Designing a minibinder against the abasic site processing protein of Amedibacillus dolichus

The target is the abasic site processing protein from Amedibacillus dolichus.

Target sequence: MWKNNQAFHELRRKVEQYALCEYAKEEVFPSQNALVLIEEGDSYRPIIMKWGMGTSNSQLVINAREESVKERVMFRNDYNHRCLIPCNGFYEWVNSTNGKQKILITKKDHELIYLAGFYNRQNEFVILTANSEKEMRSIHERTPLIVTQDKISAFLHKNVNPKVDNDNLRIQQVPIQHKQEQLSLFKDFEV

Starting binder: MRRRRYRYDDDDFVALRSPFNNPDDLFELAEDIYENSGADDDALARDLGEVIRELARAARRRRRR

Folding the sequences together gives this model.
């Protein structure tokens, strides 16, 4: 099918070369660049943006609560500049009887997850969050909003937010990695 | 406790797992974009390729430092 497209075969080859780089892109942390999708006519296109918007006091904001985002001065002019953030999972830090645990959330069928976000003129994005439902509620009170394939057009082109979709999630505890960069990001982001 | 100008909830998530750790996921992403795009497949492929190259360059710079 379209997999015989010359340009796509070149992209696949480049992606395979990149995937052979050990640990190069396994986790994306706040302040790092990520691939996001933005409106392009009736469709969308990929672009690189930085995760997190700076404030006047040099703090970094990475999430926006859907239920209050329109009322925040810092988001008011950017809320309608929608983006999707593709990932194959996301991580939470949750409290347990044995201290904080790192939790990986993925789809059970290994499908990509598209997170709902918006961006500013500096190509910095934040992720929209809401109250968790179902199994996710027992893990973490907040969830990123997930945009399923049938909701992408409404989200990107008509500014319609999806309902919370915490269906078909796989939830795993994973080891904490002690890379200094990862630990530094946690410290800089703690409030 | 600590003083803050704004508060980020301790229960908020703090990282994403990149589709670039699995090229089949990245090509699934490209297929999704292709199915949802207009008539310009070559522009899509170039944009994905450029994003991949920029992220790869950034990752390589960090490993050398």
């Amino acid at each position: 099918m379209w997999k015989n497209n010359q340009a796509f075969h070149e992209l696949r080859r480049k992606v395979e070369q990149y995937a052979l780089c050990e640990y190069a892109k396994e986790e994306v942390f706040p302040s790092q660049n990520a691939l996001v999708l933005i409106e392009e006519g009736d469709s969308y296109r990929p672009i690189i943006m930085k995760w997190g918007m700076g404030t006047s006091n040099s703090q970094l904001v990475i999430n926006a609560r859907e239920e209050s985002v329109k009322e925040r001065v810092m988001f008011r002019n950017d809320y309608n500049h929608r983006c999707l953030i593709p990932c194959n999972g996301f991580y939470e830090w949750v409290n347990s009887t044995n201290g904080k645990q790192k939790i990986l959330i993925t789809k059970k069928d290994h499908e990509l997850i598209y997170l709902a976000g918006f961006y500013n003129r500096q190509n910095e994005f934040v992720i929209l969050t809401a109250n968790s439902e179902k199994e996710m509620r027992s893990i973490h009170e907040r969830t990123p909003l997930i945009v399923t394939q049938d909701k992408i057009s409404a989200f990107l082109h008509k500014n319609v937010n999806p309902k919370v979709d915490n269906d078909n999630l796989r939830i795993q505890q994973v080891p904490i990695q002690h890379k200094q960069e990862q630990l530094s990001l946690f410290k800089d982001f703690e409030v | 406790m600590r003083r803050r100008r704004y508060r980020y909830d301790d229960d908020d998530f703090v990282a994403l797992r990149s589709p670039f750790n699995n090229p089949d996921d990245l090509f699934e992403l490209a297929e999704d974009i292709y199915e949802n795009s207009g008539a310009d497949d070559d522009a899509l492929a170039r944009d994905l390729g450029e994003v991949i190259r920029e992220l790869a360059r950034a990752a390589r710079r960090r490993r050398r430092r």

Every structure and binding outcome here is a computer prediction, and none is measured.

Round 1. Could the binder substitutions Phe27Val/Glu54Asp weaken the interaction with the target?

Prediction: Unlikely; it should stay similar, so the starting design remains the incumbent, the best so far and the basis for the next round. In the binder's first helix, Phe27 lies against target Phe8, Arg12 and Val15, whereas valine reaches only Arg12. In the second helix, the shorter Asp54 lets go of target Ile48. Neither lost contact patch seems essential.

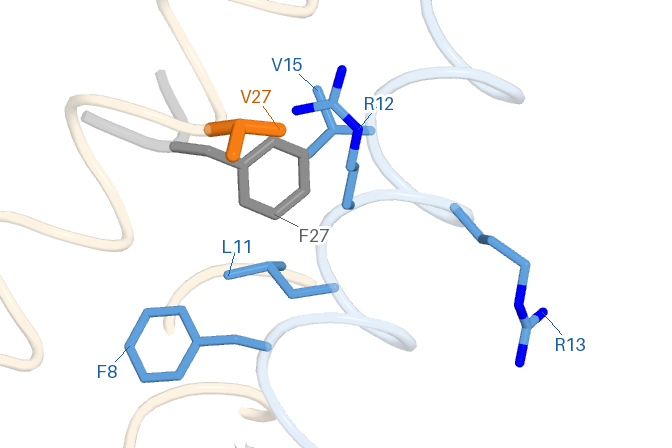
Phe27Val near target Phe8, Arg12 and Val15, with the old side chain gray, the new one orange and target residues blue. Throughout, dashed lines are the polar contacts of just the one model drawn; the text follows the consensus of the predictions, so the two can differ.

Round 2. Does Tyr8Gly/Asp25Glu/Leu29Pro/Glu54Leu gain or lose affinity compared with the incumbent?

Prediction: It is expected to lose a great deal, and is dropped. In the incumbent, Tyr8 touches target Ile62, Asp25 hydrogen-bonds to target Asn88, and Leu29 nestles among target Leu35, Leu37, Pro86 and Tyr114. The variant cannot be placed reliably. Proline may disrupt both the first helix and that hydrophobic packing, though four simultaneous changes leave the blame open.

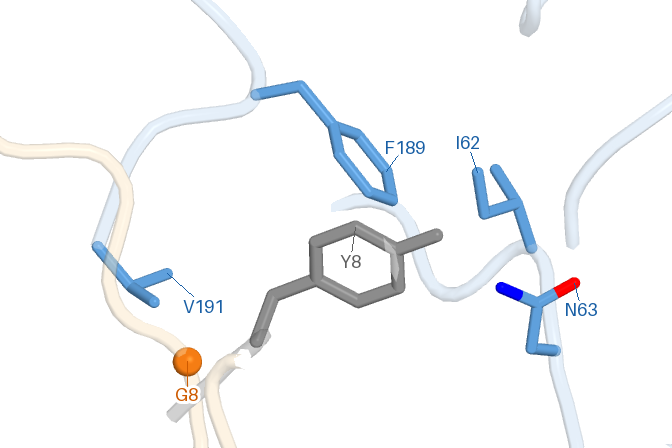
Tyr8Gly overlaid on the earlier pose, near target Ile62 and Asn63.

Round 3. Is Leu16Ala/Ala30Thr/Asp32Pro/Leu44Asp predicted to be the better binder?

Prediction: No, far worse, with no dependable binding geometry. The incumbent, which stays, rests its strand residue Leu16 on target Trp51 and Ile127, and its Ala30 on target Phe8. Its Asp32 hydrogen-bonds to target Tyr44, Tyr114 and Gln149, while Leu44 only grazes the target. A trimmed strand side chain and another helical proline are plausible costs.

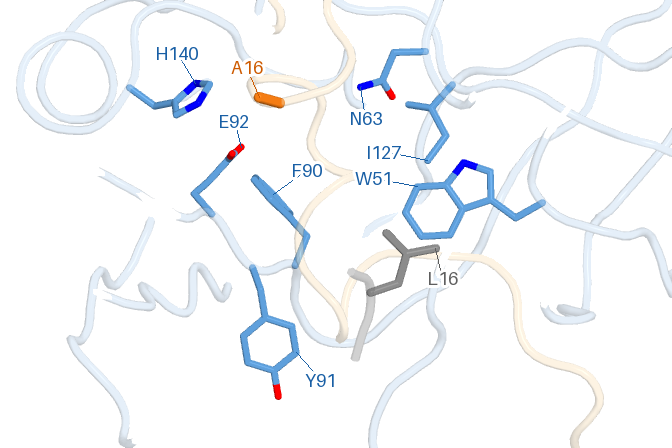
Leu16Ala overlaid on the earlier pose, near target Trp51, Phe90 and Ile127.

Round 4. Could Glu28Gln/Tyr34Met/Glu50Arg/Glu54Tyr weaken the interaction?

Prediction: Probably not; binding should be about the same, and the incumbent holds. Binder Gln28 and Met34 preserve contacts with target Leu112 and Trp2, respectively, and position 50 still has no lasting partner. Tyr54 keeps target Ile48 and adds a hydrogen bond to target Asn33, yet the set brings no net benefit.

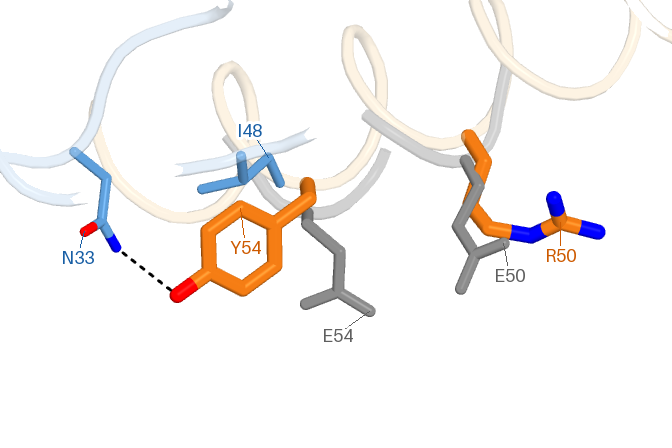
Glu54Tyr/Glu50Arg with target Asn33 and Ile48.

Round 5. Does affinity rise or fall with Leu16Gly/Asp25Gly?

Prediction: It is expected to fall, so neither substitution is kept. Glycine removes the leucine that meets target Trp51 and Ile127 and the aspartate that bonds to target Asn88. It may also loosen the binder's strand and helix, but the variant's placement is too uncertain to tell.

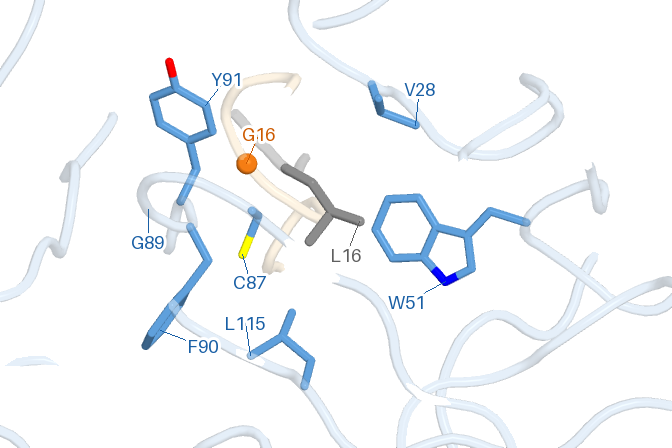
Leu16Gly near target Val28, Trp51 and Tyr91.

Round 6. Is Asp11Thr/Ala15Leu/Leu48Met/Leu55Asn predicted to bind better?

Prediction: No, worse, and the incumbent stays. Binder Leu15 retains alanine's backbone pairing with target Tyr91 and adds target Glu27. However, Thr11 loses a hydrogen bond to target His140, Met48 gives up target Leu11 and Pro46, and Asn55 merely brushes target Asn33. Poorer packing along the second helix may outweigh the added contact.

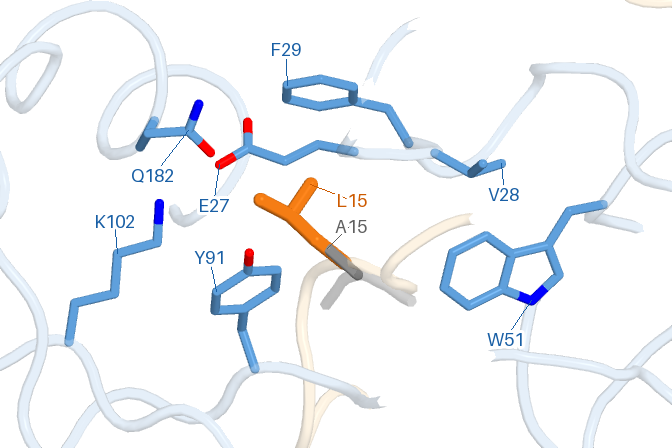
Ala15Leu near target Glu27, Phe29 and Tyr91.

Round 7. Could Arg3Tyr/Arg7Asn/Pro19Lys/Asn21Thr weaken the interaction?

Prediction: Unlikely; it should strengthen it greatly, and this variant becomes the incumbent. Where the two arginines have no stable partners, binder Tyr3 meets target Phe189 and Asn7 meets target Val61. In the loop after the strand, Lys19 trades proline's contact with target Pro86 for target Glu26 and Asn88, with a backbone hydrogen bond to the latter. Thr21 gives up asparagine's contacts with those same two residues.

The binder also shifts, bringing its Phe20 onto target Pro86 and Cys87 and pairing its Arg5 backbone with target Leu60. Removing proline may let the loop settle more comfortably, but no single substitution can claim the gain.

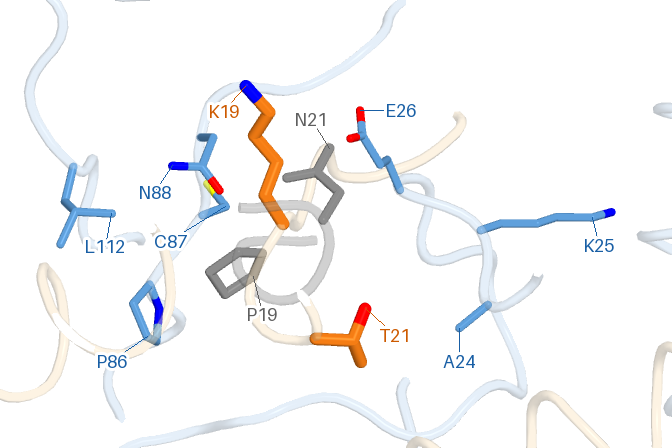
Pro19Lys/Asn21Thr near target Glu26, Pro86 and Asn88.

Round 8. Does Phe20Ala/Asp25Ser gain or lose affinity against this incumbent?

Prediction: It should lose heavily, and is set aside without a trustworthy bound structure. Binder Asp25 now has no persistent target contact, whereas Phe20 covers target Pro86, Cys87 and Leu112. Losing the aromatic ring is therefore the likelier cause.

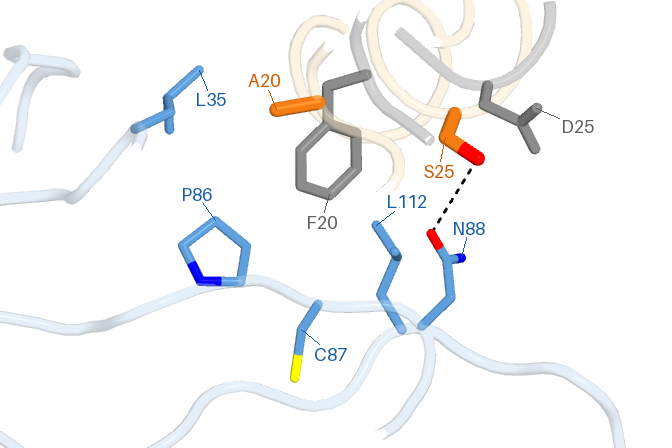
Phe20Ala/Asp25Ser near target Pro86, Cys87 and Leu112.

Round 9. Is Phe13Asp/Leu29Ala predicted to be the better binder?

Prediction: No, far worse, and no clear binding mode emerges. The incumbent stays, with its Phe13 against target Asn63, Phe90, Glu92 and Pro144, and its Leu29 against target Leu35, Pro86, Leu112 and Tyr114. A carboxylate and a methyl group probably cannot replace these large hydrophobic side chains.

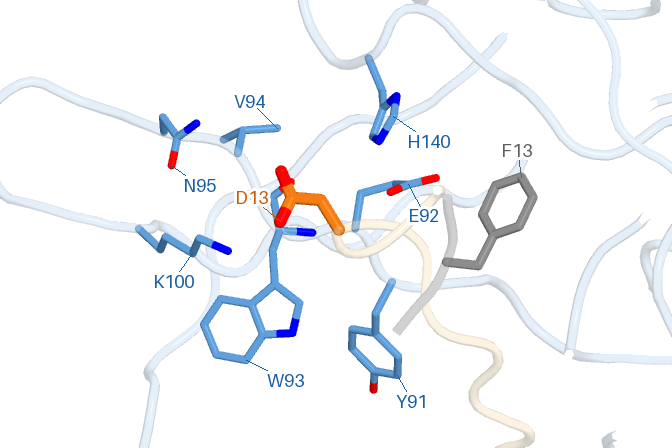
Phe13Asp overlaid on the earlier pose, near target Glu92, Trp93 and His140.

Round 10. Could Met1Pro/Asp32Trp weaken the interaction?

Prediction: Yes, it likely weakens it sharply, and is rejected. Binder position 1 has no regular partner either way. Trp32 exchanges aspartate's hydrogen bond to target Tyr114 for packing against target Tyr44, Gln149 and Ile152. Meanwhile, binder Lys19 leaves target Glu26, and Phe20 leaves target Cys87 and Leu112. The added bulk may unsettle the loop's fit.

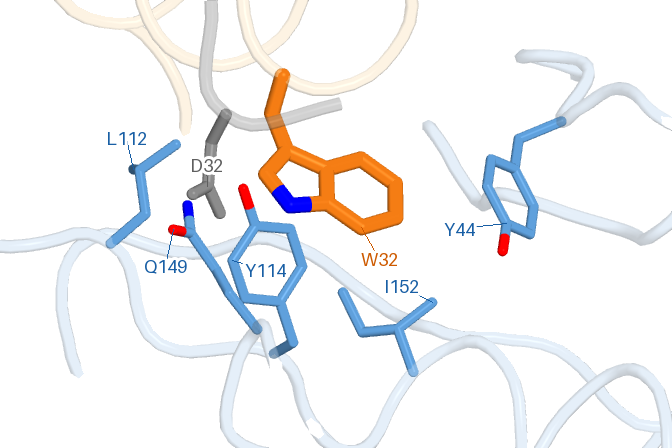
Asp32Trp near target Tyr44, Tyr114 and Gln149.

Round 11. Is affinity gained or lost with Asn7Ala/Phe27His/Gly38Asp/Val51Leu?

Prediction: Much is expected to be lost, and the incumbent stands. Its Asn7 touches target Val61, Phe27 meets target Phe8, Leu11 and Arg12, Gly38 skims target Ser43, and Val51 fits against target Leu35 and Ile47. A more polar ring or a crowded leucine could hurt, but without a credible placement the cause stays unresolved.

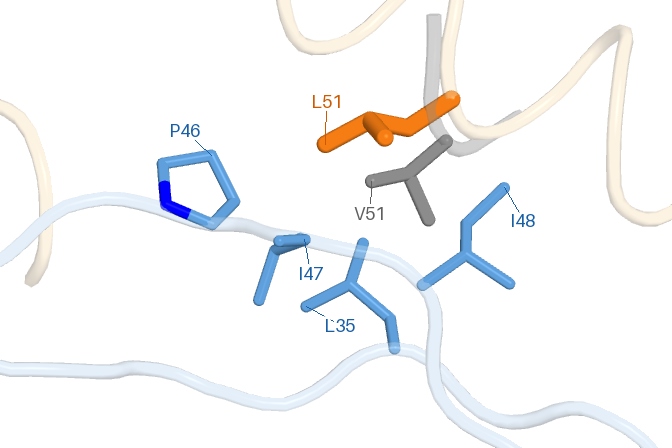
Val51Leu near target Leu35, Pro46 and Ile47.

Round 12. Is Arg2Ser/Asp42Asn predicted to improve on the incumbent?

Prediction: No, it should bind far worse, and is discarded. Neither side chain at binder position 2 holds the target, and position 42 only grazes target Ala7 before and after. These local contacts do not explain the result, although binder Lys19 and Phe20 lose the same partners as in round 10.

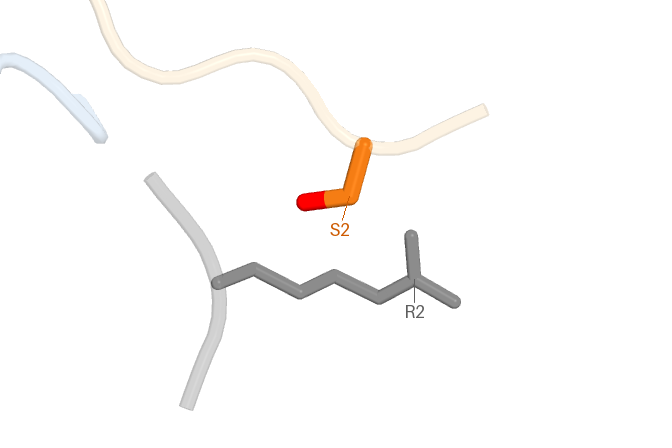
Arg2Ser with the old binder overlaid on the new pose and no target residue close enough to draw.

Round 13. Could Lys19Arg/Ala45Gln weaken the interaction?

Prediction: Yes, probably severely, so the incumbent remains. Its Lys19 lies along target Glu26 and Asn88, and its Ala45 sits against target Ala7 and Phe8. Both replacements preserve charge but add bulk, so crowding is possible, though the variant yields no reliable geometry to confirm it.

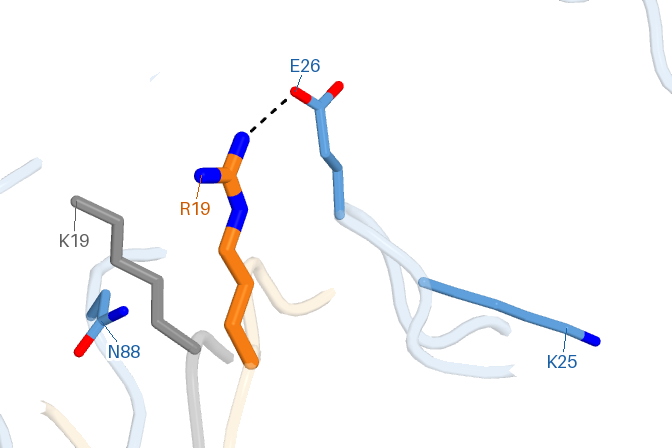
Lys19Arg near target Lys25, Glu26 and Asn88.

Round 14. Does Arg2Leu/Tyr6Gln/Val14Trp/Arg62Asp gain or lose affinity?

Prediction: The computed loss is large, and nothing is carried forward. Binder Trp14 spreads over target Phe29, Glu92, Trp93 and Lys102, but lacks valine's backbone pairing with target Tyr91. Gln6 surrenders tyrosine's packing against target Pro30 and Leu60, while Leu2 and Asp62 make only glancing contacts. Binder Arg5 also loses its backbone pairing. Extra side-chain contact may be poor payment for backbone hydrogen bonds.

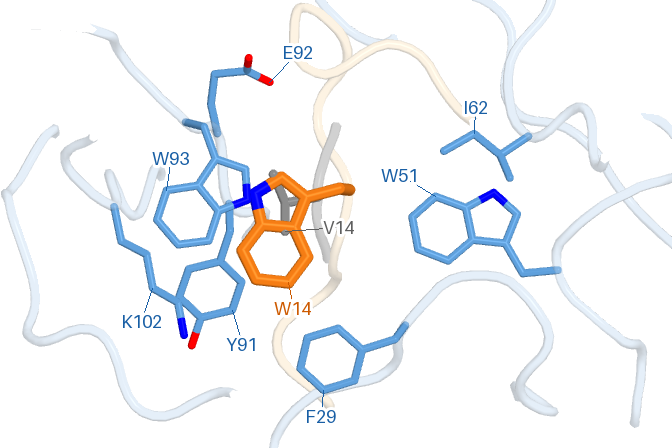
Val14Trp near target Phe29, Tyr91 and Trp93.

Round 15. Is Ala15Leu/Leu29Met predicted to be the better binder?

Prediction: No, far worse, and the incumbent is unchanged. The binder shifts, and Leu15 touches target Trp93 in place of Phe29 and Tyr91, losing the backbone pairing. Met29 keeps target Pro86 and Leu112 but loses Leu35 and Tyr114. Because Leu15 preserves the pairing in round 6, its effect probably depends on the surrounding sequence.

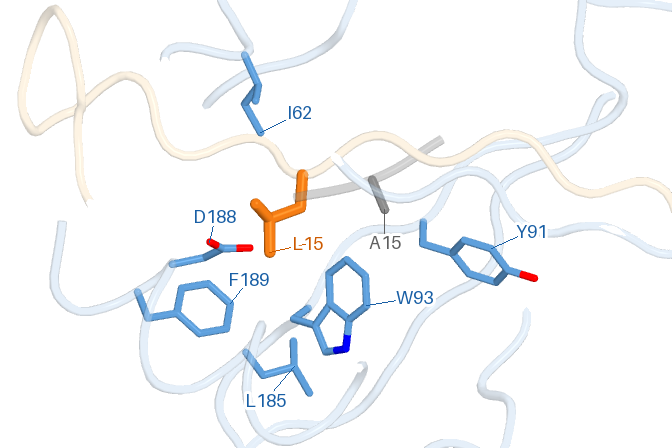
Ala15Leu with the old binder overlaid on the new pose, near target Ile62, Tyr91 and Trp93.

Round 16. Could Met1Phe/Leu26Phe weaken the interaction?

Prediction: Yes, likely by a wide margin, and both substitutions are dropped. Binder Met1 has no settled contact, while Leu26 rests against Leu11 and Val15 on a target helix. A rigid ring may fit poorly there, although the variant's position is too doubtful to show this.

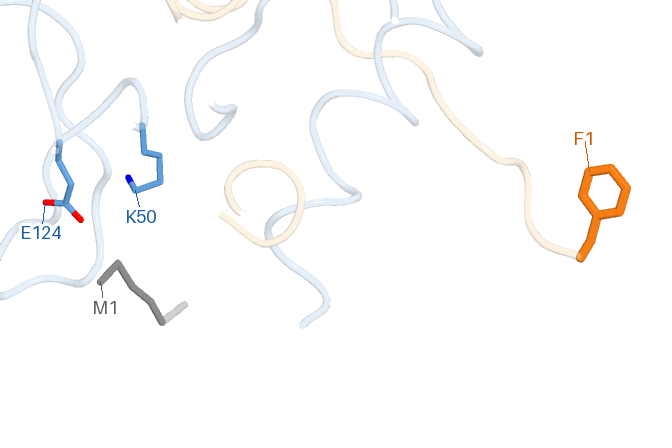
Met1Phe overlaid on the earlier pose, near target Lys50 and Glu124.

Round 17. Does Phe27Tyr/Ile52Val gain or lose affinity?

Prediction: It is expected to gain, and becomes the incumbent. Binder Tyr27 keeps target Phe8, Leu11 and Arg12 and adds Val15. Val52 keeps target Val15 and Tyr18 and adds Leu20. Binder Thr21 gains a hydrogen bond to the backbone of target Lys25, while losses include the salt bridge from binder Glu31 to target Lys3. Together, these conservative changes may seat the binder better against the target helix.

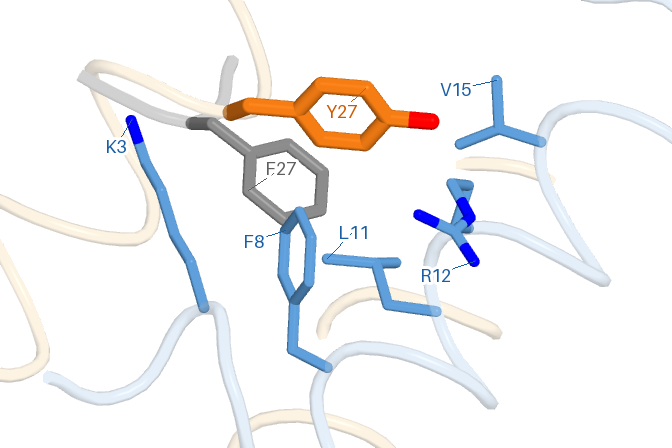
Phe27Tyr near target Phe8, Leu11, Arg12 and Val15.

The best design overall carries Arg3Tyr/Arg7Asn/Pro19Lys/Asn21Thr/Phe27Tyr/Ile52Val and is predicted to bind far better than the start, with a confidently modelled interface.

Final binder: MRYRRYNYDDDDFVALRSKFTNPDDLYELAEDIYENSGADDDALARDLGEVVRELARAARRRRRR

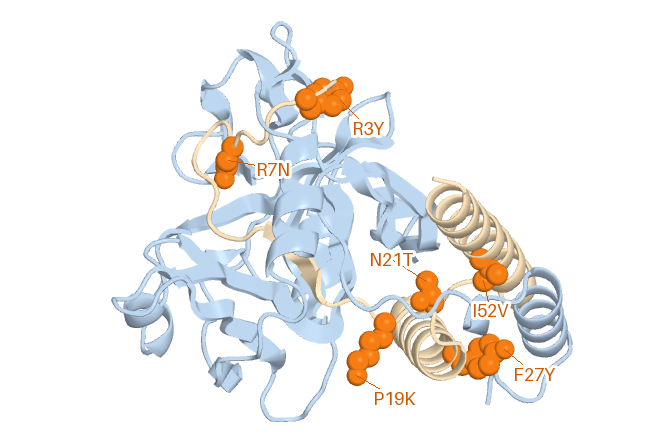
The final complex, with the target pale blue, the binder pale orange and side chains that differ from the start as orange spheres.

What, then, does this target want? Because substitutions always come in groups, each preference is an inference. The predictions favor a binder strand and adjoining loop, from Val14 to Ser18, that pair through the backbone with target Glu26, Val28, Asn88, Gly89 and Tyr91. Around it they favor hydrophobic binder anchors: Phe13 and Leu16 near target Trp51, and Phe20 and Leu29 against target Pro86 and Leu112. Binder Lys19 and Thr21 suit the connecting loop, and Tyr3 and Tyr6 lay the N-terminal tail against target Leu60.

On the binder's helices, the predictions favor aromatic Tyr27 together with compact Val52, a small Ala45, aliphatic Leu26, Leu48 and Val51, and an Asp32 that hydrogen-bonds to target Tyr114 and Gln149. Binder positions 28, 34, 50 and 54 appear more tolerant. The predictions argue against prolines within the first helix, shrunken or charged anchors, and added bulk that costs backbone pairing or pulls the binder's Lys19 and Phe20 away from the target.